# A nanobody against a DUF4351 protein, one step at a time

The surface this nanobody covers is made of helices and the C-terminal loop of its target, a DUF4351 domain-containing protein from Oscillatoriales. It mixes hydrophobic, polar and charged side chains.

The target sequence, possibly one domain of the protein, is: MRESVIFQEIDSAAEERGLRKGEINMVLKQLNYRVGLIETSIQAQIETLNLSEVEELGKALLDFSDVADLVTWLQARILKDWGN

The starting nanobody is: QVQLVESGGGLVQAGGSLRLSCAASGSFSSIKRMGWYRQAPGKQREVVATSFSGGNTVYADSVKGRFTISRDNDKNTVDLQMNNLKPEDTADYYCRALIQLEDGGLGNYWGQGTQVTVSS

Modelled complex:
Amino acid sequence: MRESVIFQEIDSAAEERGLRKGEINMVLKQLNYRVGLIETSIQAQIETLNLSEVEELGKALLDFSDVADLVTWLQARILKDWGN
Amino acid sequence: QVQLVESGGGLVQAGGSLRLSCAASGSFSSIKRMGWYRQAPGKQREVVATSFSGGNTVYADSVKGRFTISRDNDKNTVDLQMNNLKPEDTADYYCRALIQLEDGGLGNYWGQGTQVTVSS
Repeated sequence: MRESVIFQEIDSAAEERGLRKGEINMVLKQLNYRVGLIETSIQAQIETLNLSEVEELGKALLDFSDVADLVTWLQARILKDWGN
Repeated sequence: QVQLVESGGGLVQAGGSLRLSCAASGSFSSIKRMGWYRQAPGKQREVVATSFSGGNTVYADSVKGRFTISRDNDKNTVDLQMNNLKPEDTADYYCRALIQLEDGGLGNYWGQGTQVTVSS
């Protein structure tokens, strides 16, 4: 029973990592369509987002017109981060 | 197992300078983000400056032009040079890093903090 719970926790962590990576990849493709090619340095910032933040970016990008909108969005999110 | 250790805090007169340093040690594959937060008495913790593995940096507006973050990938350290310090900069300063472990796990790690007091 205890070993079964530990095994399920390990499986859940791997699933969350895979989901996050897949959503980042999809958001990066959508951003490329919306605002053009994303610099490697900006891509590295996006790759630090957790799943919830990636999903928020996925919604926000629908309103982007250029890469400056993405940069502004990322900076505002970082500045609101209280480290929770 | 990952540890972040801060150093460099202390008491300084307004207009002075301090340099904070944070070193990451332990077993990990990469550091994706490394930077500084601070918390003044009675206030919410806030980001001061952060550096990303791709080279980008972000500063709080209140410290732009006065503070400089720098990163040494060989030593796995991040430093915060704080110039022209003001009493408003008085706070506990915390190092935070987003670190990818060798098994692919990604997590945030905190130092224990270092106190900075700026007297007028």

All structures and binding effects here are inferred by computation, not observed in experiments. Residues are numbered sequentially along each chain, without an antibody numbering scheme.

At the start, the binder's Arg33 (CDR1) and Arg96 (CDR3) form salt bridges with Asp81 in the target's terminal loop. Framework residues Tyr37, Gln44, Arg45 and Trp110 gather around that loop, from Asp81 to Gly83. The binder meets the helices through Phe52, Asn56 and Val58 in CDR2, Leu98 in CDR3 and framework Val47.

Each step modifies the best design so far, called the reference, and is compared with it.

## 1. L98H

With L98H, predicted binding goes down sharply. The binder's Leu98 rests against target Thr48, whereas the histidine variant cannot be placed with confidence. A polar, flat ring is probably a poor replacement for leucine beside the threonine's methyl group. Leucine stays.

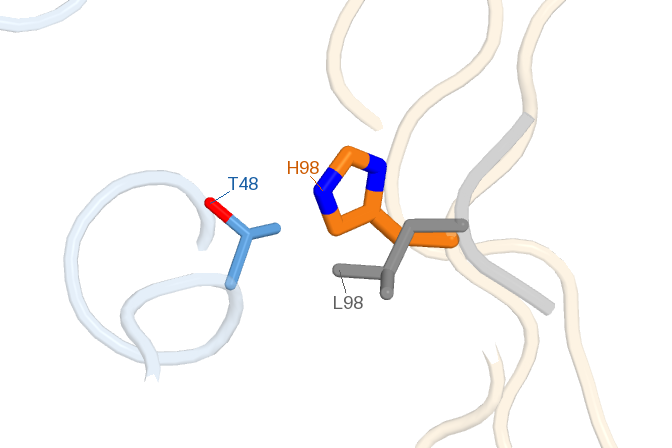
L98H is shown beside target Thr48, with the old side chain gray, the new one orange and the target's residues blue. In every panel, a dashed line is a polar contact in that particular model; the discussion ignores those that don't recur across predictions.

## 2. G104A and L106Q

For the G104A, L106Q variant, the computed result is a loss of binding relative to the reference. In CDR3, Gly104 only grazes target Arg17, and Leu106 grazes target Arg20. The variant has no reliable bound structure, and such light contacts do not explain the loss. Neither substitution is kept.

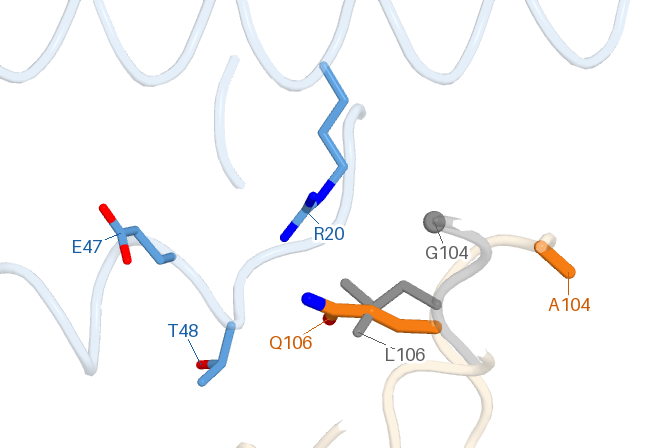
G104A and L106Q are shown with target Arg20, Glu47 and Thr48.

## 3. R33P and V58I

Modelled binding strength with R33P and V58I seems far lower than for the reference. The binder's Arg33 pairs with target Asp81, while Val58 lies against target Ile78 and Leu79. The variant's position is uncertain. Proline removes the charge and restricts the backbone, which makes it a likely cause, although the larger isoleucine may contribute.

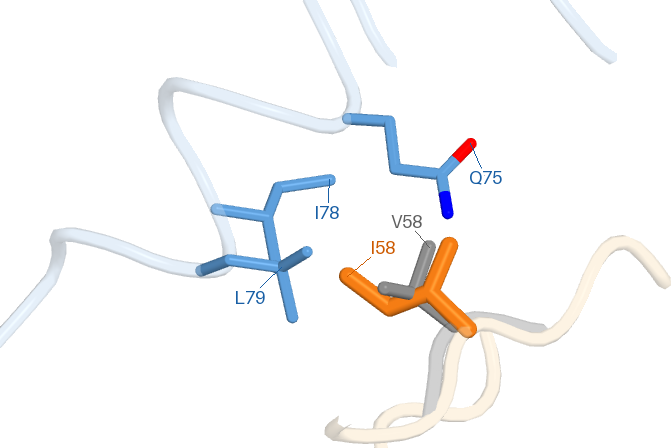
V58I is shown near target Gln75, Ile78 and Leu79, with the variant laid onto the earlier design's pose.

## 4. Q100E

The Q100E variant is predicted to bind more tightly than the reference. Gln100 in CDR3 has no lasting contact with the target, while glutamate just reaches target Lys21. Attraction between opposite charges may explain the gain, though no salt bridge appears. This variant becomes the reference.

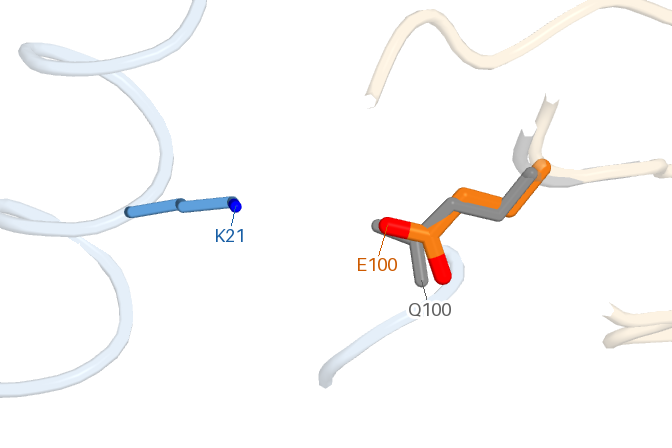
Q100E is shown with target Lys21.

## 5. R33A and G105D

If the binder undergoes R33A and G105D, its complex is expected to form much less readily. Alanine cannot reproduce the salt bridge from Arg33 to target Asp81. Gly105 in CDR3 brushes target Arg17, so aspartate could in principle find a partner there, but no trustworthy arrangement emerges. The missing bridge is a plausible cause, and both substitutions are dropped.

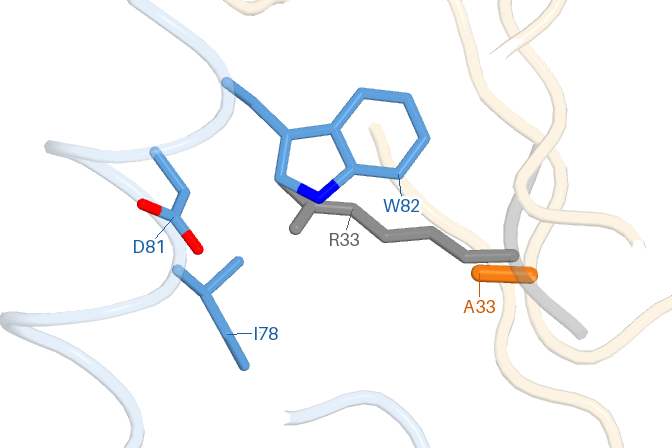
R33A is shown with target Ile78, Asp81 and Trp82.

## 6. F52L

With F52L, computed binding falls steeply. The ring of binder Phe52 lies across target Gln45, Thr48 and Ile78, joining parts of the target that are distant in sequence. The leucine variant finds no convincing placement. Leucine is hydrophobic but smaller and branched, which suggests that shape matters here.

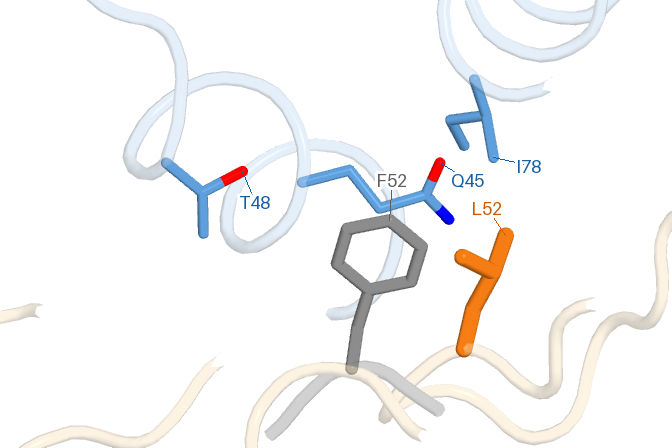
F52L is shown with target Gln45, Thr48 and Ile78.

## 7. R33L and V58Y

For R33L with V58Y, the predicted result is a large loss of binding. Binder Leu33 settles against target Thr48, and the bridge to Asp81 is gone. Tyr58 keeps valine's contacts with target Ile78 and Leu79.

Elsewhere, binder Lys32 and Asp103 gain salt bridges with target Glu47 and Arg17, respectively. The framework, however, loses Tyr37's packing against Asp81, Arg45's hydrogen bond to the Trp82 backbone and Val47's contact with Leu79. The new bridges apparently cannot make up for a poorer fit around the target's terminal loop.

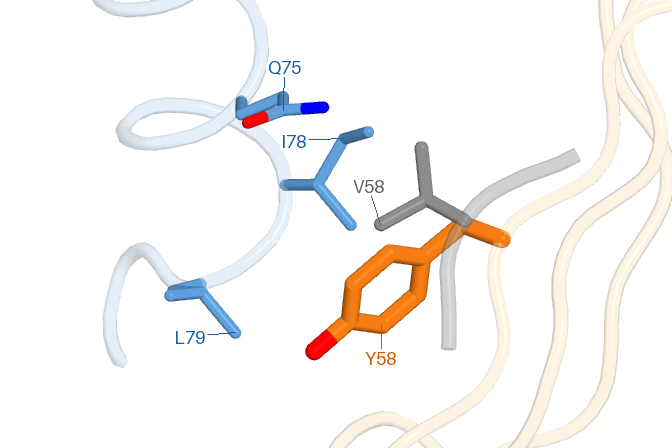
V58Y is shown with target Gln75, Ile78 and Leu79.

## 8. L98Y and D103Y

The L98Y, D103Y variant is predicted to bind far more loosely than the reference. In CDR3, it replaces the leucine against target Thr48 and an aspartate at the edge of target Arg17. Its new contacts cannot be assigned reliably. As in step 1, a ring may fit poorly at position 98, but the lost negative charge could also matter.

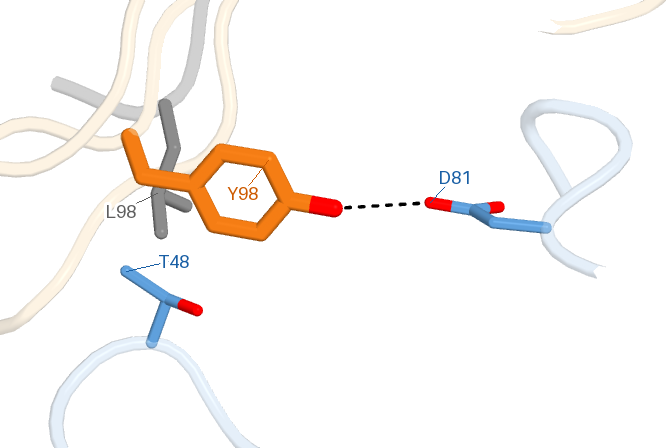
L98Y is shown with target Thr48 and Asp81.

## 9. F52Y and L106W

Computed binding strength with F52Y and L106W seems much lower than for the reference. Tyrosine adds a hydroxyl to the ring facing target Gln45, Thr48 and Ile78. Tryptophan adds bulk where binder Leu106 skims target Arg20 and Glu47. The complex is poorly defined, and this step cannot separate the two effects.

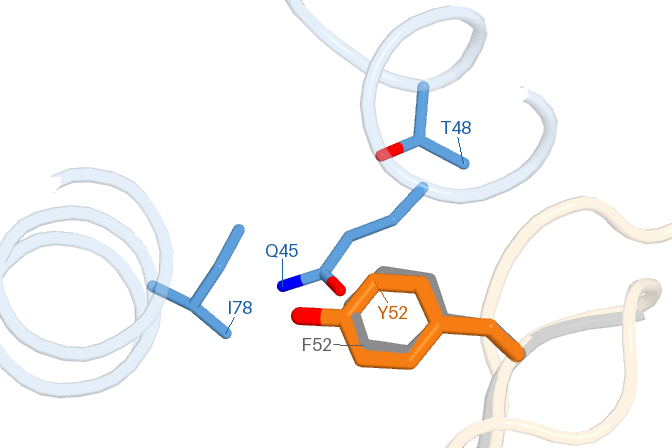
F52Y is shown with target Gln45, Thr48 and Ile78.

## 10. F52Y

If the binder undergoes F52Y alone, its complex is expected to form far less readily. Again no dependable structure replaces the packing of Phe52, so tyrosine is enough for a large loss without L106W. Its hydroxyl may crowd the target or become buried without a hydrogen-bond partner.

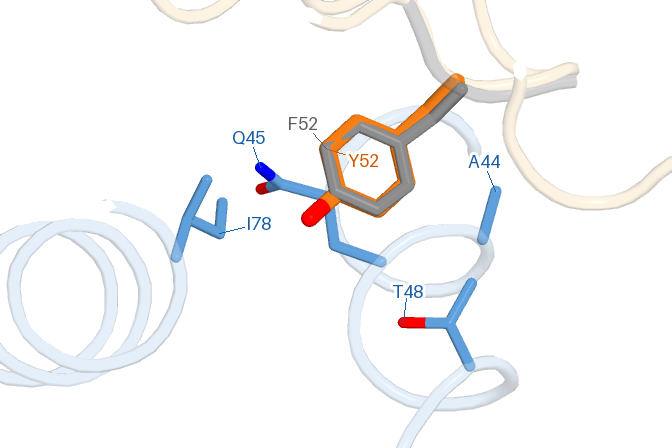
F52Y is shown with target Ala44, Gln45, Thr48 and Ile78.

## 11. S53A and Y59F

With S53A and Y59F, predicted binding stays about where it is. Each substitution removes a hydroxyl from CDR2. Ala53 loses serine's faint contact with target Ala44, and Phe59 grazes target Leu79 as tyrosine does. Neither hydroxyl appears important, and the reference is unchanged.

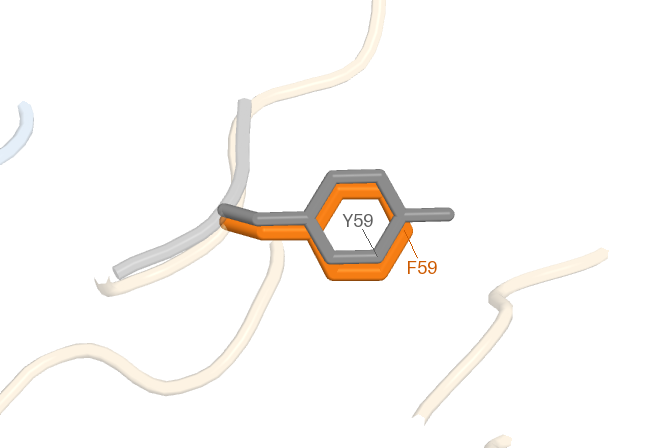
Y59F is shown with no target residue close enough to be drawn.

## 12. N56L

For N56L, the modelled result is a large loss of binding. In the reference, binder Asn56 sits against target Ser41 and Gln45 and hydrogen-bonds to both. Leucine is similar in size, but its side chain cannot make these bonds, and the variant's placement is unresolved. This patch probably needs a polar partner.

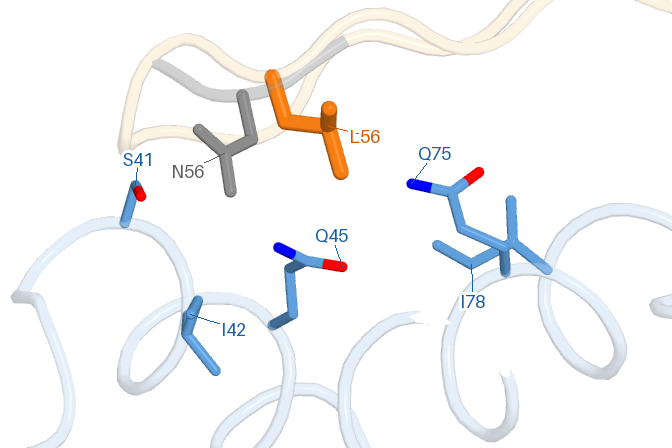
N56L is shown with target Ser41, Ile42, Gln45, Gln75 and Ile78.

## 13. F52I and L106F

Predicted binding strength with F52I and L106F seems far below that of the reference. The binder loses its ring against target Gln45, Thr48 and Ile78 and gains one at position 106, formerly near target Arg20 and Glu47. No clear binding mode results. Steps 6 and 10 point to position 52, although L106F may share responsibility.

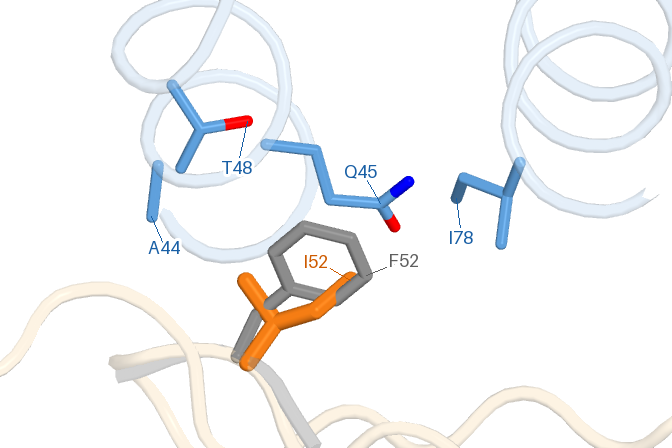
F52I is shown near target Ala44, Gln45, Thr48 and Ile78, with the variant laid onto the earlier design's pose.

## 14. N56D and G105Y

The N56D, G105Y variant is computed to bind more tightly than the reference. Binder Asp56 still lies against target Ser41 and hydrogen-bonds to Gln45, but gives up the bond to Ser41 and the packing against Gln45. Unlike leucine, it preserves a polar group of asparagine's shape. Binder Tyr105, like glycine, only brushes target Arg17.

These contacts do not explain the gain, and neither substitution can take the credit alone. Both join Q100E in the new reference.

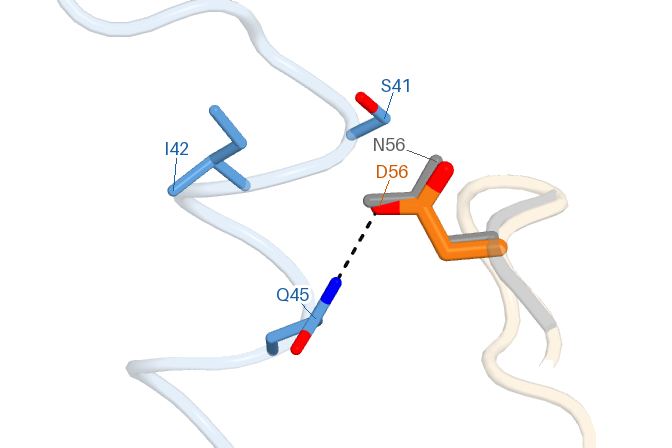
N56D is shown with target Ser41, Ile42 and Gln45.

## 15. F52L

If this reference undergoes F52L, its complex is expected to form much less readily. As in step 6, removing the ring that covers target Gln45, Thr48 and Ile78 leaves no credible bound arrangement. The substitutions at binder positions 56 and 105 apparently do not relieve the dependence on Phe52.

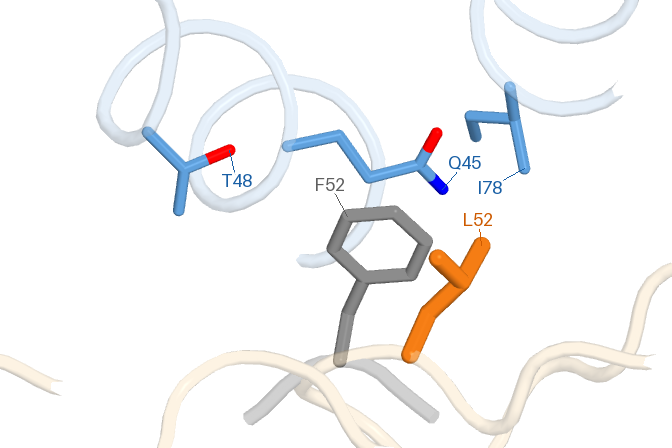
F52L is shown beside target Gln45, Thr48 and Ile78.

## 16. R33M and Y105D

With R33M and Y105D, modelled binding drops greatly. Binder Met33 merely grazes target Thr48 and makes no bridge to Asp81. Binder Tyr37 also loses its hydrogen bond to Asp81 and its packing against Asp81 and Trp82.

In exchange, binder Asp105 packs against target Arg17 and forms a salt bridge with it, Glu100 bridges to target Lys21, and Asn108 hydrogen-bonds to the backbone of target Gly83. As in step 7, gains elsewhere seem unable to offset losses around Asp81.

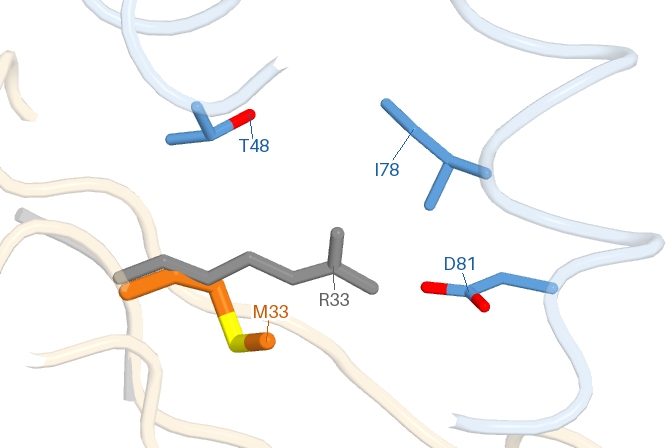
R33M is shown with target Thr48, Ile78 and Asp81.

## 17. T50E and Y59K

For T50E with Y59K, the predicted result is a loss of binding. In CDR2, Glu50 presses against target Ile78, which threonine only skims, while Lys59 remains at the edge of target Leu79. Binder Arg33 gains contact with target Thr48, but Tyr37 stops packing against Asp81. Placing a charge against hydrophobic Ile78 may be costly, though T50E is not tested alone.

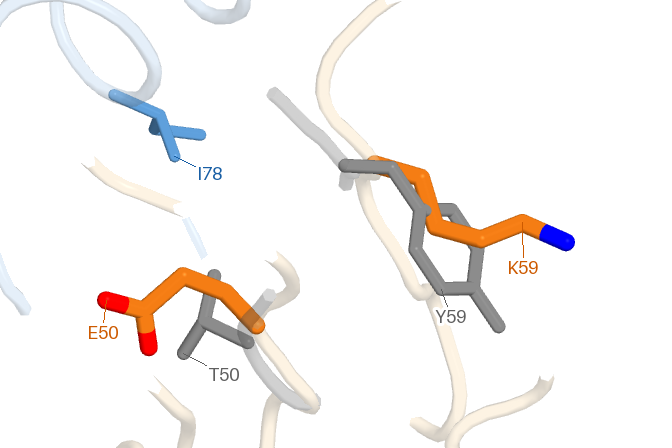
T50E and Y59K are shown with target Ile78.

## 18. T50V and L106P

Computed binding strength with T50V and L106P seems much lower than for the reference. Binder Val50 now rests on target Ile78, and Tyr105 on target Arg17. Pro106 keeps a light contact with target Arg20 but not Glu47, and binder Tyr37 again loses its packing against Asp81. Valine suits isoleucine chemically, so proline's constraint on CDR3 is a plausible but unproven cause.

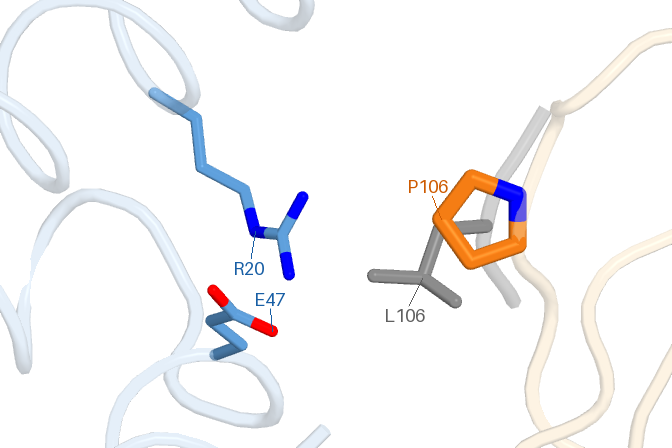
L106P is shown with target Arg20 and Glu47.

## 19. F52H

The F52H variant is predicted to bind far more loosely than the reference. Histidine keeps a flat ring at the position facing target Gln45, Thr48 and Ile78, yet the variant cannot be positioned with any certainty. Its smaller, more polar ring probably fails to reproduce phenylalanine's fit. Phe52 stays.

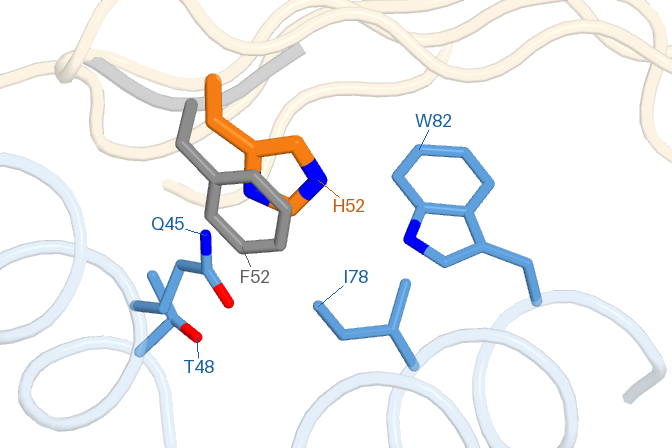
F52H is shown with target Gln45, Thr48, Ile78 and Trp82.

## The resulting design

The best design overall comes from step 14 and carries N56D, Q100E and G105Y. It is predicted to bind far better than the start, with moderate confidence in its modelled interface.

Its sequence is: QVQLVESGGGLVQAGGSLRLSCAASGSFSSIKRMGWYRQAPGKQREVVATSFSGGDTVYADSVKGRFTISRDNDKNTVDLQMNNLKPEDTADYYCRALIELEDGYLGNYWGQGTQVTVSS

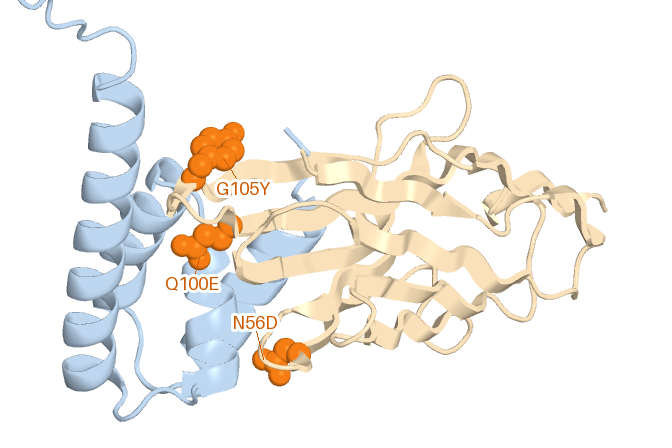
The final complex is shown with the target pale blue, the binder pale orange and the side chains changed by N56D, Q100E and G105Y as orange spheres.

## What this target wants from a binder

The predictions favor a binder that holds the target's terminal loop. Binder Arg33 and Arg96 supply positive charge for Asp81, while Tyr37, Gln44, Arg45 and Trp110 provide packing and hydrogen bonds from Asp81 to Gly83. Every variant lacking Arg33 fares far worse, although each carries a second substitution.

Against the helices, they favor phenylalanine at binder position 52, where leucine, tyrosine and histidine each cause a large predicted loss on their own. Leu98 suits target Thr48, and Val58 covers target Ile78 and Leu79. Position 56 appears to need a small hydrogen-bonding side chain facing target Ser41 and Gln45. At the periphery, the predictions favor Glu100 near target Lys21, while Tyr105 is supported only in combination with Asp56.

They argue against rings at binder position 98, leucine at 56, and trading contacts with target Asp81 for salt bridges elsewhere. Binder Thr50 and Leu106 are also best retained, though that evidence comes only from paired substitutions.